# Reshaping a nanobody against a helical repeat protein

The starting design is a 122-residue nanobody set against the helices of a tetratrico peptide repeat group 5 domain-containing protein from Alphaproteobacteria.

Starting design: QVQLQESGGGLVQAGGSLRLSCAASGNTSRILLTGWYRQAPGKEREFVASITTRGSTNYADSVKGRFTISRDNAKNTVYLQMNSLKPEDTAVYYCAVFAGGFGDYRGPFRYWGQGTQVTVSS

Target: MVEPRSADEGVLATLSRAKALIESHDFDSAVQVYFQLLKTELSGPLRGEVLTNLGAALCLLGRSETGPLAQARLDQAHHLLVSALPFRSRIQAPAAWATTRANLAMVHLARYQAGGDRDELLSGHLALDGIEQALSHTGETALRDWATAIRDQLIDLRERRRERR

Computed backbone of the complex, before any changes:
Amino acid sequence: MVEPRSADEGVLATLSRAKALIESHDFDSAVQVYFQLLKTELSGPLRGEVLTNLGAALCLLGRSETGPLAQARLDQAHHLLVSALPFRSRIQAPAAWATTRANLAMVHLARYQAGGDRDELLSGHLALDGIEQALSHTGETALRDWATAIRDQLIDLRERRRERR
Amino acid sequence: QVQLQESGGGLVQAGGSLRLSCAASGNTSRILLTGWYRQAPGKEREFVASITTRGSTNYADSVKGRFTISRDNAKNTVYLQMNSLKPEDTAVYYCAVFAGGFGDYRGPFRYWGQGTQVTVSS
Repeated sequence: MVEPRSADEGVLATLSRAKALIESHDFDSAVQVYFQLLKTELSGPLRGEVLTNLGAALCLLGRSETGPLAQARLDQAHHLLVSALPFRSRIQAPAAWATTRANLAMVHLARYQAGGDRDELLSGHLALDGIEQALSHTGETALRDWATAIRDQLIDLRERRRERR
Repeated sequence: QVQLQESGGGLVQAGGSLRLSCAASGNTSRILLTGWYRQAPGKEREFVASITTRGSTNYADSVKGRFTISRDNAKNTVYLQMNSLKPEDTAVYYCAVFAGGFGDYRGPFRYWGQGTQVTVSS
């Protein structure tokens, strides 16, 4: 068999396995693979990717749970996504930056839906700030659609809360 | 934890119309974005249209002006009205919803329907 050429080749193969687990909806296994990757030497861009994808997977799991487990997973997701931002420049990597920011908005949305206070809706809007401008010349239509969908849900929830007053 | 059921596909002559339905069940209150995709034989699955919870829509250029996506919140159902159908619209049509986190750029929709066949004859 061919010997591994570099640590990056092993890391990329492991990352591909985690992505396949996400596509098959095995989020628990994907989370374990992403945690294993964080224990290895990762370049800045790869570390940013792993932190972002791990945070997104934990957010998905947290949204499928209730009570203290859901809160713990959403808090972990928030921490990991914030930790990814130093590796993702709005100027040099706007799509990567916007992806991490949109997932942060998802965490705030999820916290609100799990009983968090209205400040979560504001935090979600703030996480989305600047995404459209950062993506304006990138051709990232799907990412813009996702961000718009999150913003629309934040608006819907804020309007429903006001109507109940 | 969302289940999707497409319906409304079938055989139609060119120039005709069909209306596809995507009924969602399960934990539907958290759906953020619903989309329609299609896959023709020998081709990759391609985007057709999407709609957000507030009705913001997006369309592939190939279907603009002919297809309309809409939603009925009371029925948890999203529709794709397809007018002026052409043989090149022949495909399996899938609905998909995004209800959770988004991975790096290529994160998939989280839930897919099984698809409904649309066949447009000349």

Numbering is sequential along each chain, not by antibody convention, and residues are the binder's unless marked as the target's. In CDR1, L32 and L33 touch target M106 and A149, respectively. CDR2 faces the acidic target residues D145, D152, D156 and E159, while CDR3 reaches target F27, N103 and W146.

All structures and binding outcomes here are computed predictions, not measurements. Each trial alters the template, the best design so far.

## Trial 1

The replacements are S to G at position 56 and Y to L at position 105. S56 hydrogen-bonds to target D152; Y105 has no lasting contact. Would this variant bind less well than the template?

Yes, far less well in the prediction. No reliable placement emerges, so contacts cannot explain the loss.

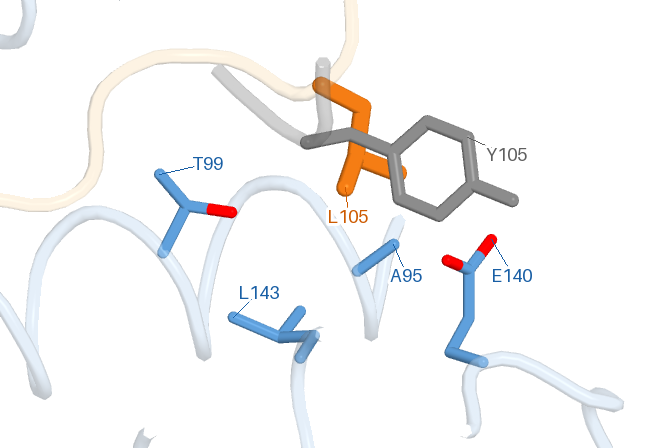
Y to L at position 105 near target T99 and E140, with the old side chain gray, the new orange and target residues blue. In every panel, a dashed line is a polar contact in that particular model; a bond that most other predictions lack is treated as absent in the text.

## Trial 2

F to I at position 98 accompanies G to F at position 107. F98 rests on target W146; G107 has no steady partner. How does the variant stack up?

Ahead in predicted binding, so it becomes the template. I98 only grazes target W146, but F107 lies against target E23. The added surface may outweigh the reduced contact, though neither replacement is tested alone.

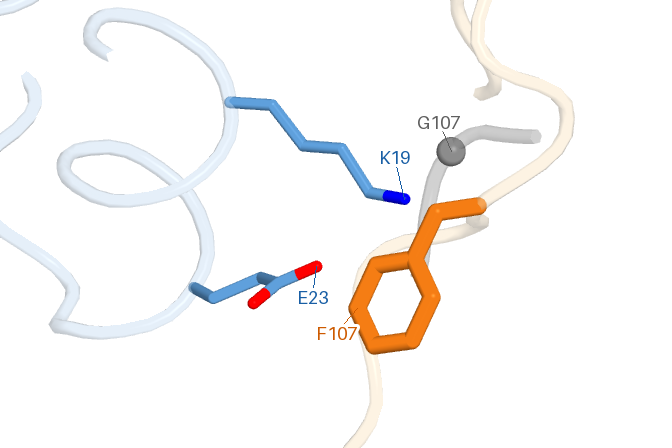
G to F at position 107, near target K19 and E23.

## Trial 3

L to E at position 32 joins S to T at position 50. L32 contacts target M106, A149, I150 and Q153; S50 brushes target D145. Would binding differ?

Yes, it is predicted to weaken. E32 forms a salt bridge with target R63 and T50 hydrogen-bonds to target D145, but position 32 leaves target A149 and I150. A charge probably suits this largely nonpolar patch poorly.

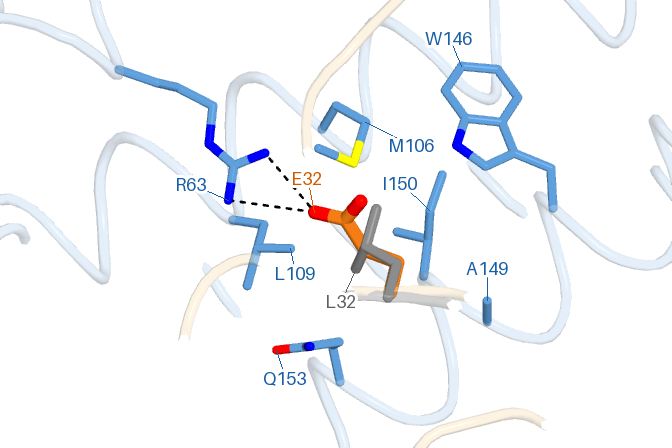
L to E at position 32, near target R63, M106 and I150.

## Trial 4

L to F at position 32 comes with G to A at position 100. L32 occupies the patch around target M106; G100's backbone hydrogen-bonds to target W146. Would one anticipate weaker binding?

Yes, much weaker binding is expected. The binder cannot be placed reliably, so crowding by the larger side chains is only a guess.

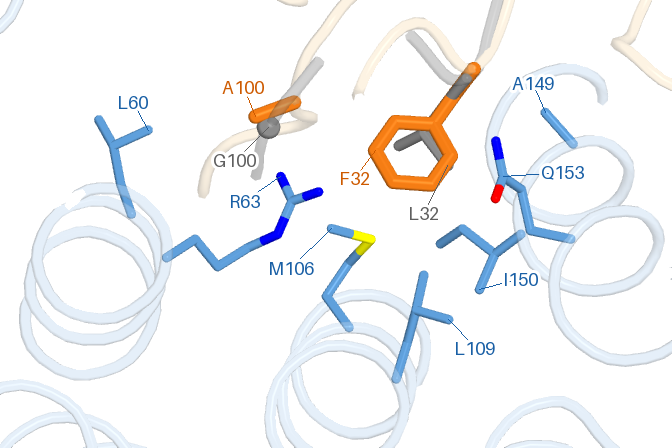
L to F at position 32 and G to A at position 100, near target L60 and M106.

## Trial 5

The replacements are I to P at position 98 and P to Q at position 108. I98 grazes target W146; P108 lacks a steady contact. Would the variant bind less well?

No, it is predicted to bind better and becomes the template. P98 settles against target W146, and Q108 hydrogen-bonds to the backbone of target A142. New backbone bonds from G101 and G103 to target N103 and N53 suggest a better-seated CDR3.

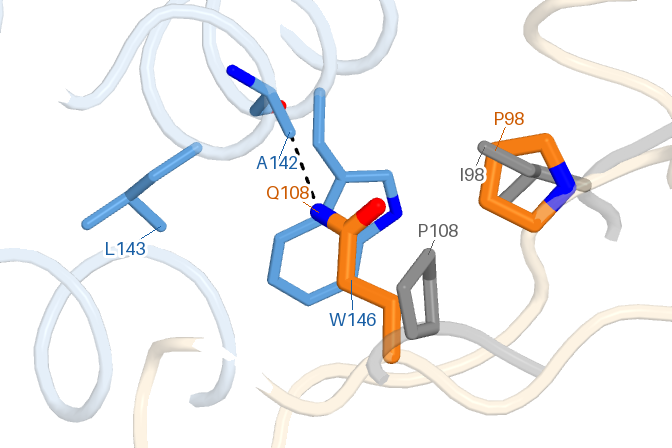
P to Q at position 108 and I to P at position 98, near target A142 and W146.

## Trial 6

L to R at position 33 joins N to R at position 58. L33 touches target D145 and A149; N58 hydrogen-bonds to that aspartate. How does the variant compare?

Far behind in modelled binding. Both arginines engage target D145, but position 33 leaves target A149 and Q108 loses its hydrogen bond. The new polar contacts may not repay the cost of stripping water from two charges.

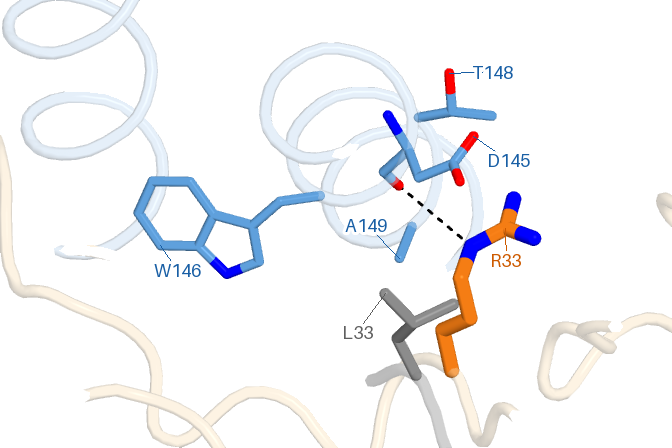
L to R at position 33, near target D145 and A149.

## Trial 7

R to A at position 54 accompanies G to L at position 100. R54 lies along target D152, I155 and D156 and salt-bridges target E159; G100 skims target W146. Would binding change?

Yes, it is predicted to weaken greatly. A54 reaches only target D152, L100 meets target L60, and A99 loses its backbone bond to target R63. Lost charge pairing and a disturbed loop could both contribute.

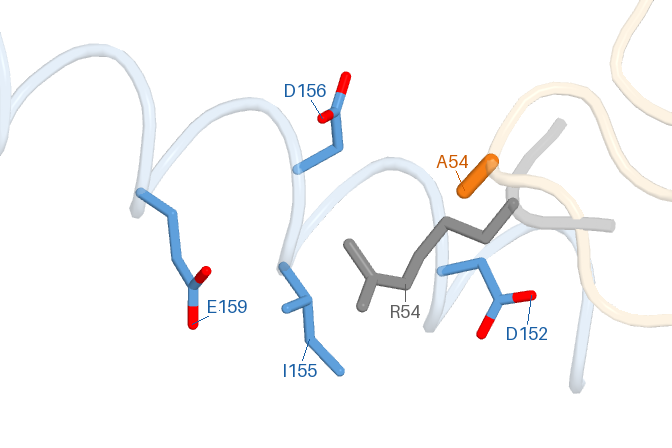
R to A at position 54, near target D152 and E159.

## Trial 8

G to N at position 100 comes with Y to M at position 105. G100 skims target W146; Y105 now rests on target A95 and E140. Should one expect weaker binding?

Yes, far weaker binding is predicted. N100 makes only glancing contacts, and M105 meets target L143. L32 loses some packing and A99 its bond to target R63, again suggesting that a side chain at position 100 disturbs the fit.

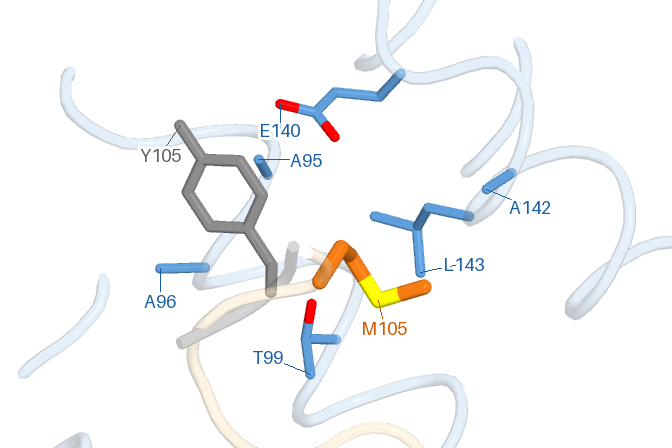
Y to M at position 105, near target A95, E140 and L143.

## Trial 9

P to V at position 98 joins F to W at position 109. P98 contacts target W146; F109 nestles among target I22, H25, F27 and L60. Would the variant bind less well?

Yes, much less well, as modelled. V98 only brushes target W146, and W109 loses target I22 and H25. Proline's constraint and phenylalanine's smaller ring may fit better.

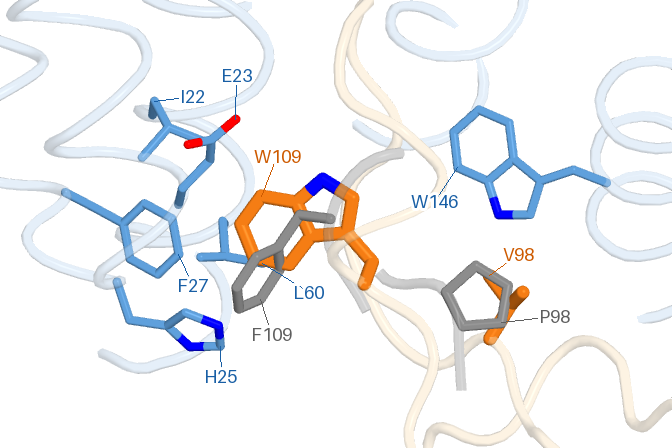
F to W at position 109 and P to V at position 98, near target F27 and W146.

## Trial 10

The replacements are L to R at position 32 and R to Q at position 54. L32's neighbors include target M106, L109 and I150; R54 pairs with target E159. How does the variant stack up?

Far behind in predicted binding, with no dependable placement. Charging a nonpolar contact and neutralizing a salt-bridge partner are both plausible causes.

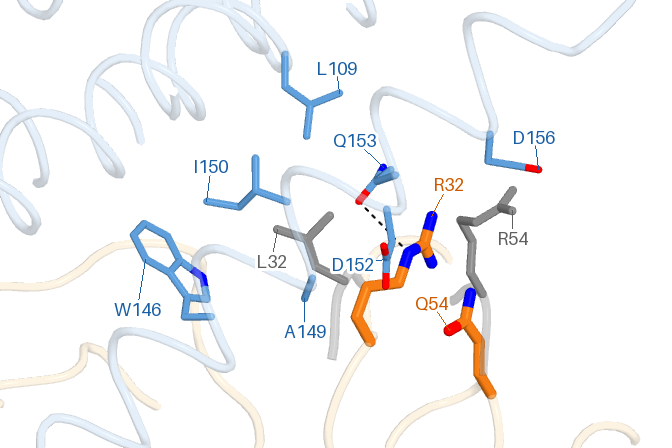
L to R at position 32 and R to Q at position 54, near target I150 and D156.

## Trial 11

F to M at position 102 accompanies F to I at position 107. F102 touches target I22, N53, A56 and L60; F107 covers target K19, I22 and E23. Would binding differ?

Yes, computed binding is weaker. The binder repositions, M102 meets target L143 and W146, and I107 holds no steady contact. The rings probably help anchor CDR3 around target I22.

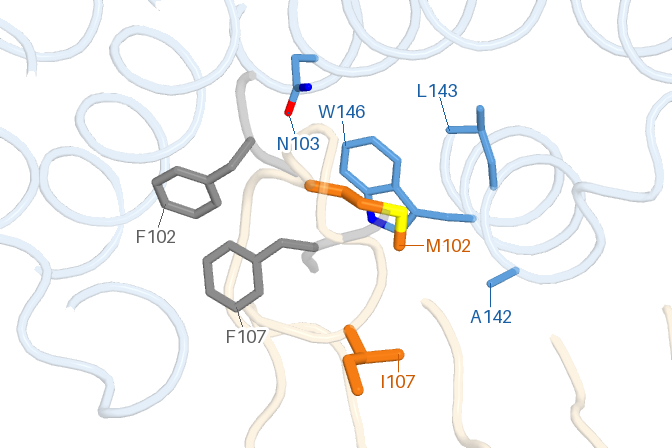
F to M at position 102 and F to I at position 107, near target L143 and W146, with the old binder overlaid on the new pose.

## Trial 12

T to V at position 53 joins F to S at position 107. T53 hydrogen-bonds to target Q153; F107 spans target K19, I22 and E23. Would one anticipate weaker binding?

Yes, weaker binding is expected. V53 touches target D152 and Q153 but lacks the bonding hydroxyl, while little S107 retains only target K19. Either loss could matter.

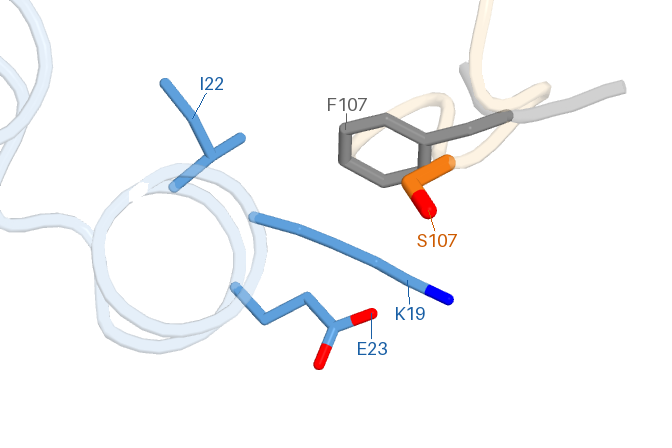
F to S at position 107, near target K19, I22 and E23.

## Trial 13

F to I at position 107 comes with Q to H at position 108. F107 covers the patch around target I22; Q108 bonds to target A142's backbone. Would the variant bind less well?

Yes, far less well by prediction. Neither new residue keeps a steady contact, the binder moves, and F102 leaves target I22 and N53. Losing adjacent footholds likely unseats the loop.

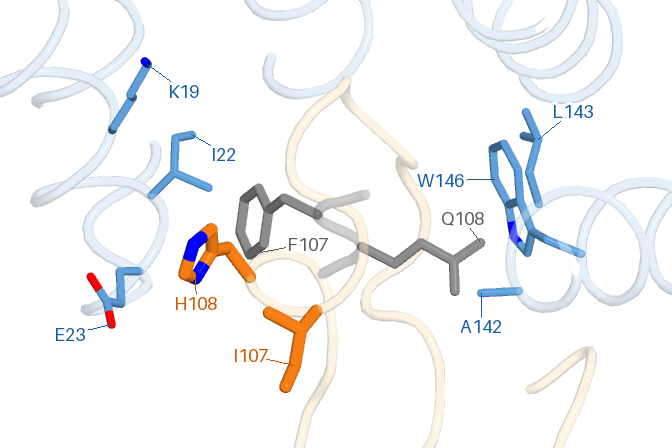
F to I at position 107 and Q to H at position 108, near target I22 and A142.

## Trial 14

R to Y at position 54 accompanies N to K at position 58. R54 salt-bridges target E159; N58 hydrogen-bonds to target D145. Where does the variant stand?

Far behind the template in predicted binding. Y54 hydrogen-bonds to target D156 but forfeits the salt bridge. K58 pairs with target D145, yet repulsion from nearby target R144 may offset that gain.

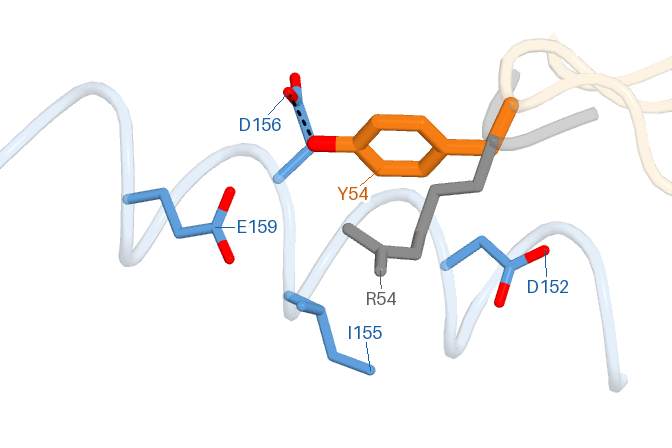
R to Y at position 54, near target D156 and E159.

## Trial 15

T to D at position 52 joins G to V at position 101. T52 touches target A149 and hydrogen-bonds to target D152; G101's backbone bonds to target N103. Would binding change?

Yes, it is predicted to strengthen, making this the template. V101 keeps the backbone bond and adds contact with target T99, L143 and W146. That packing plausibly outweighs placing D52 beside the like-charged target D152, though the effects are not separated.

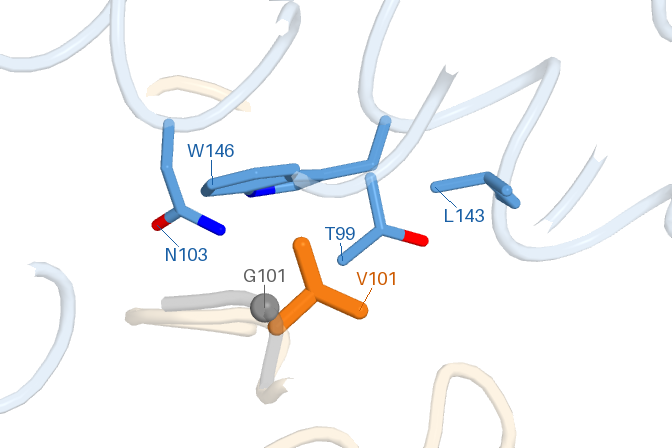
G to V at position 101, near target T99, L143 and W146.

## Trial 16

The replacements are F to V at position 102 and F to V at position 107. F102 contacts target I22, N53, A56, A57 and L60; F107 covers target K19, I22 and E23. Should one expect weaker binding?

Yes, much weaker binding is predicted, and no trustworthy placement emerges. Valines are probably too short to cover what the rings do.

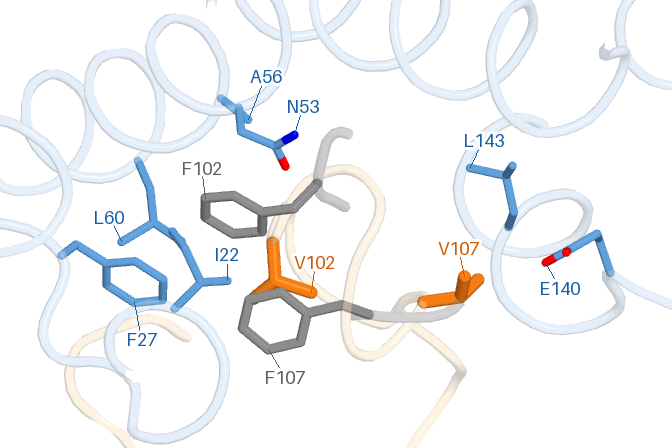
F to V at positions 102 and 107, near target I22, A56 and L60.

## Trial 17

D to R at position 52 accompanies G to E at position 103. D52 touches target A149 and D152; G103's backbone bonds to target N53 and R88. Would the variant bind less well?

Yes, less well in the prediction, despite salt bridges from R52 to target D145 and D152 and from E103 to target R88. E103 and D104 both sit near acidic target E49, and T53 loses its hydrogen bond, which may outweigh those gains.

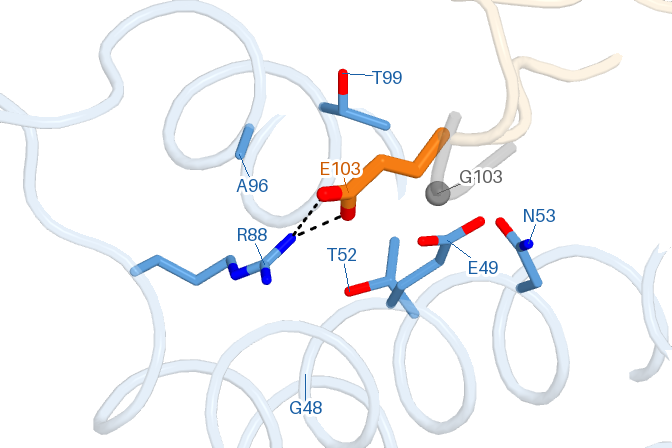
G to E at position 103, near target E49, N53 and R88.

## What this target wants

The best design comes from trial 15 and retains the replacements of trials 2 and 5. It is predicted to bind far better than the start, with a confidently modelled interface.

Final design: QVQLQESGGGLVQAGGSLRLSCAASGNTSRILLTGWYRQAPGKEREFVASIDTRGSTNYADSVKGRFTISRDNAKNTVYLQMNSLKPEDTAVYYCAVPAGVFGDYRFQFRYWGQGTQVTVSS

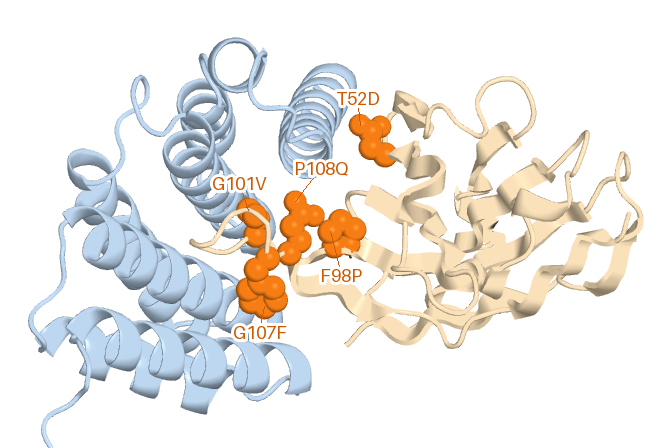
The final complex, with the target pale blue, the binder pale orange and side chains differing from the start as orange spheres.

The predictions favor broad nonpolar contact from CDR3: phenylalanines at 102, 107 and 109 around target I22, proline at 98 and valine at 101 against target W146, and tyrosine at 105 near target A95. In CDR1 they favor leucines at 32 and 33. Polar contacts complete the fit, with R54 and R106 pairing with target E159 and E140, and T53 and N58 hydrogen-bonding to target Q153 and D145. D52 and Q108 arrive in improved variants, but their own value is uncertain.

Because replacements come in pairs, lessons about single positions remain inferences. The predictions discourage charge or extra bulk at 32 and 33, replacing glycine at 100 or 103, removing the rings at 102 and 107, enlarging the ring at 109, and giving up R54. Extra salt bridges are no shortcut: variants adding them at 32, 52, 58 or 103 are all predicted to bind less well.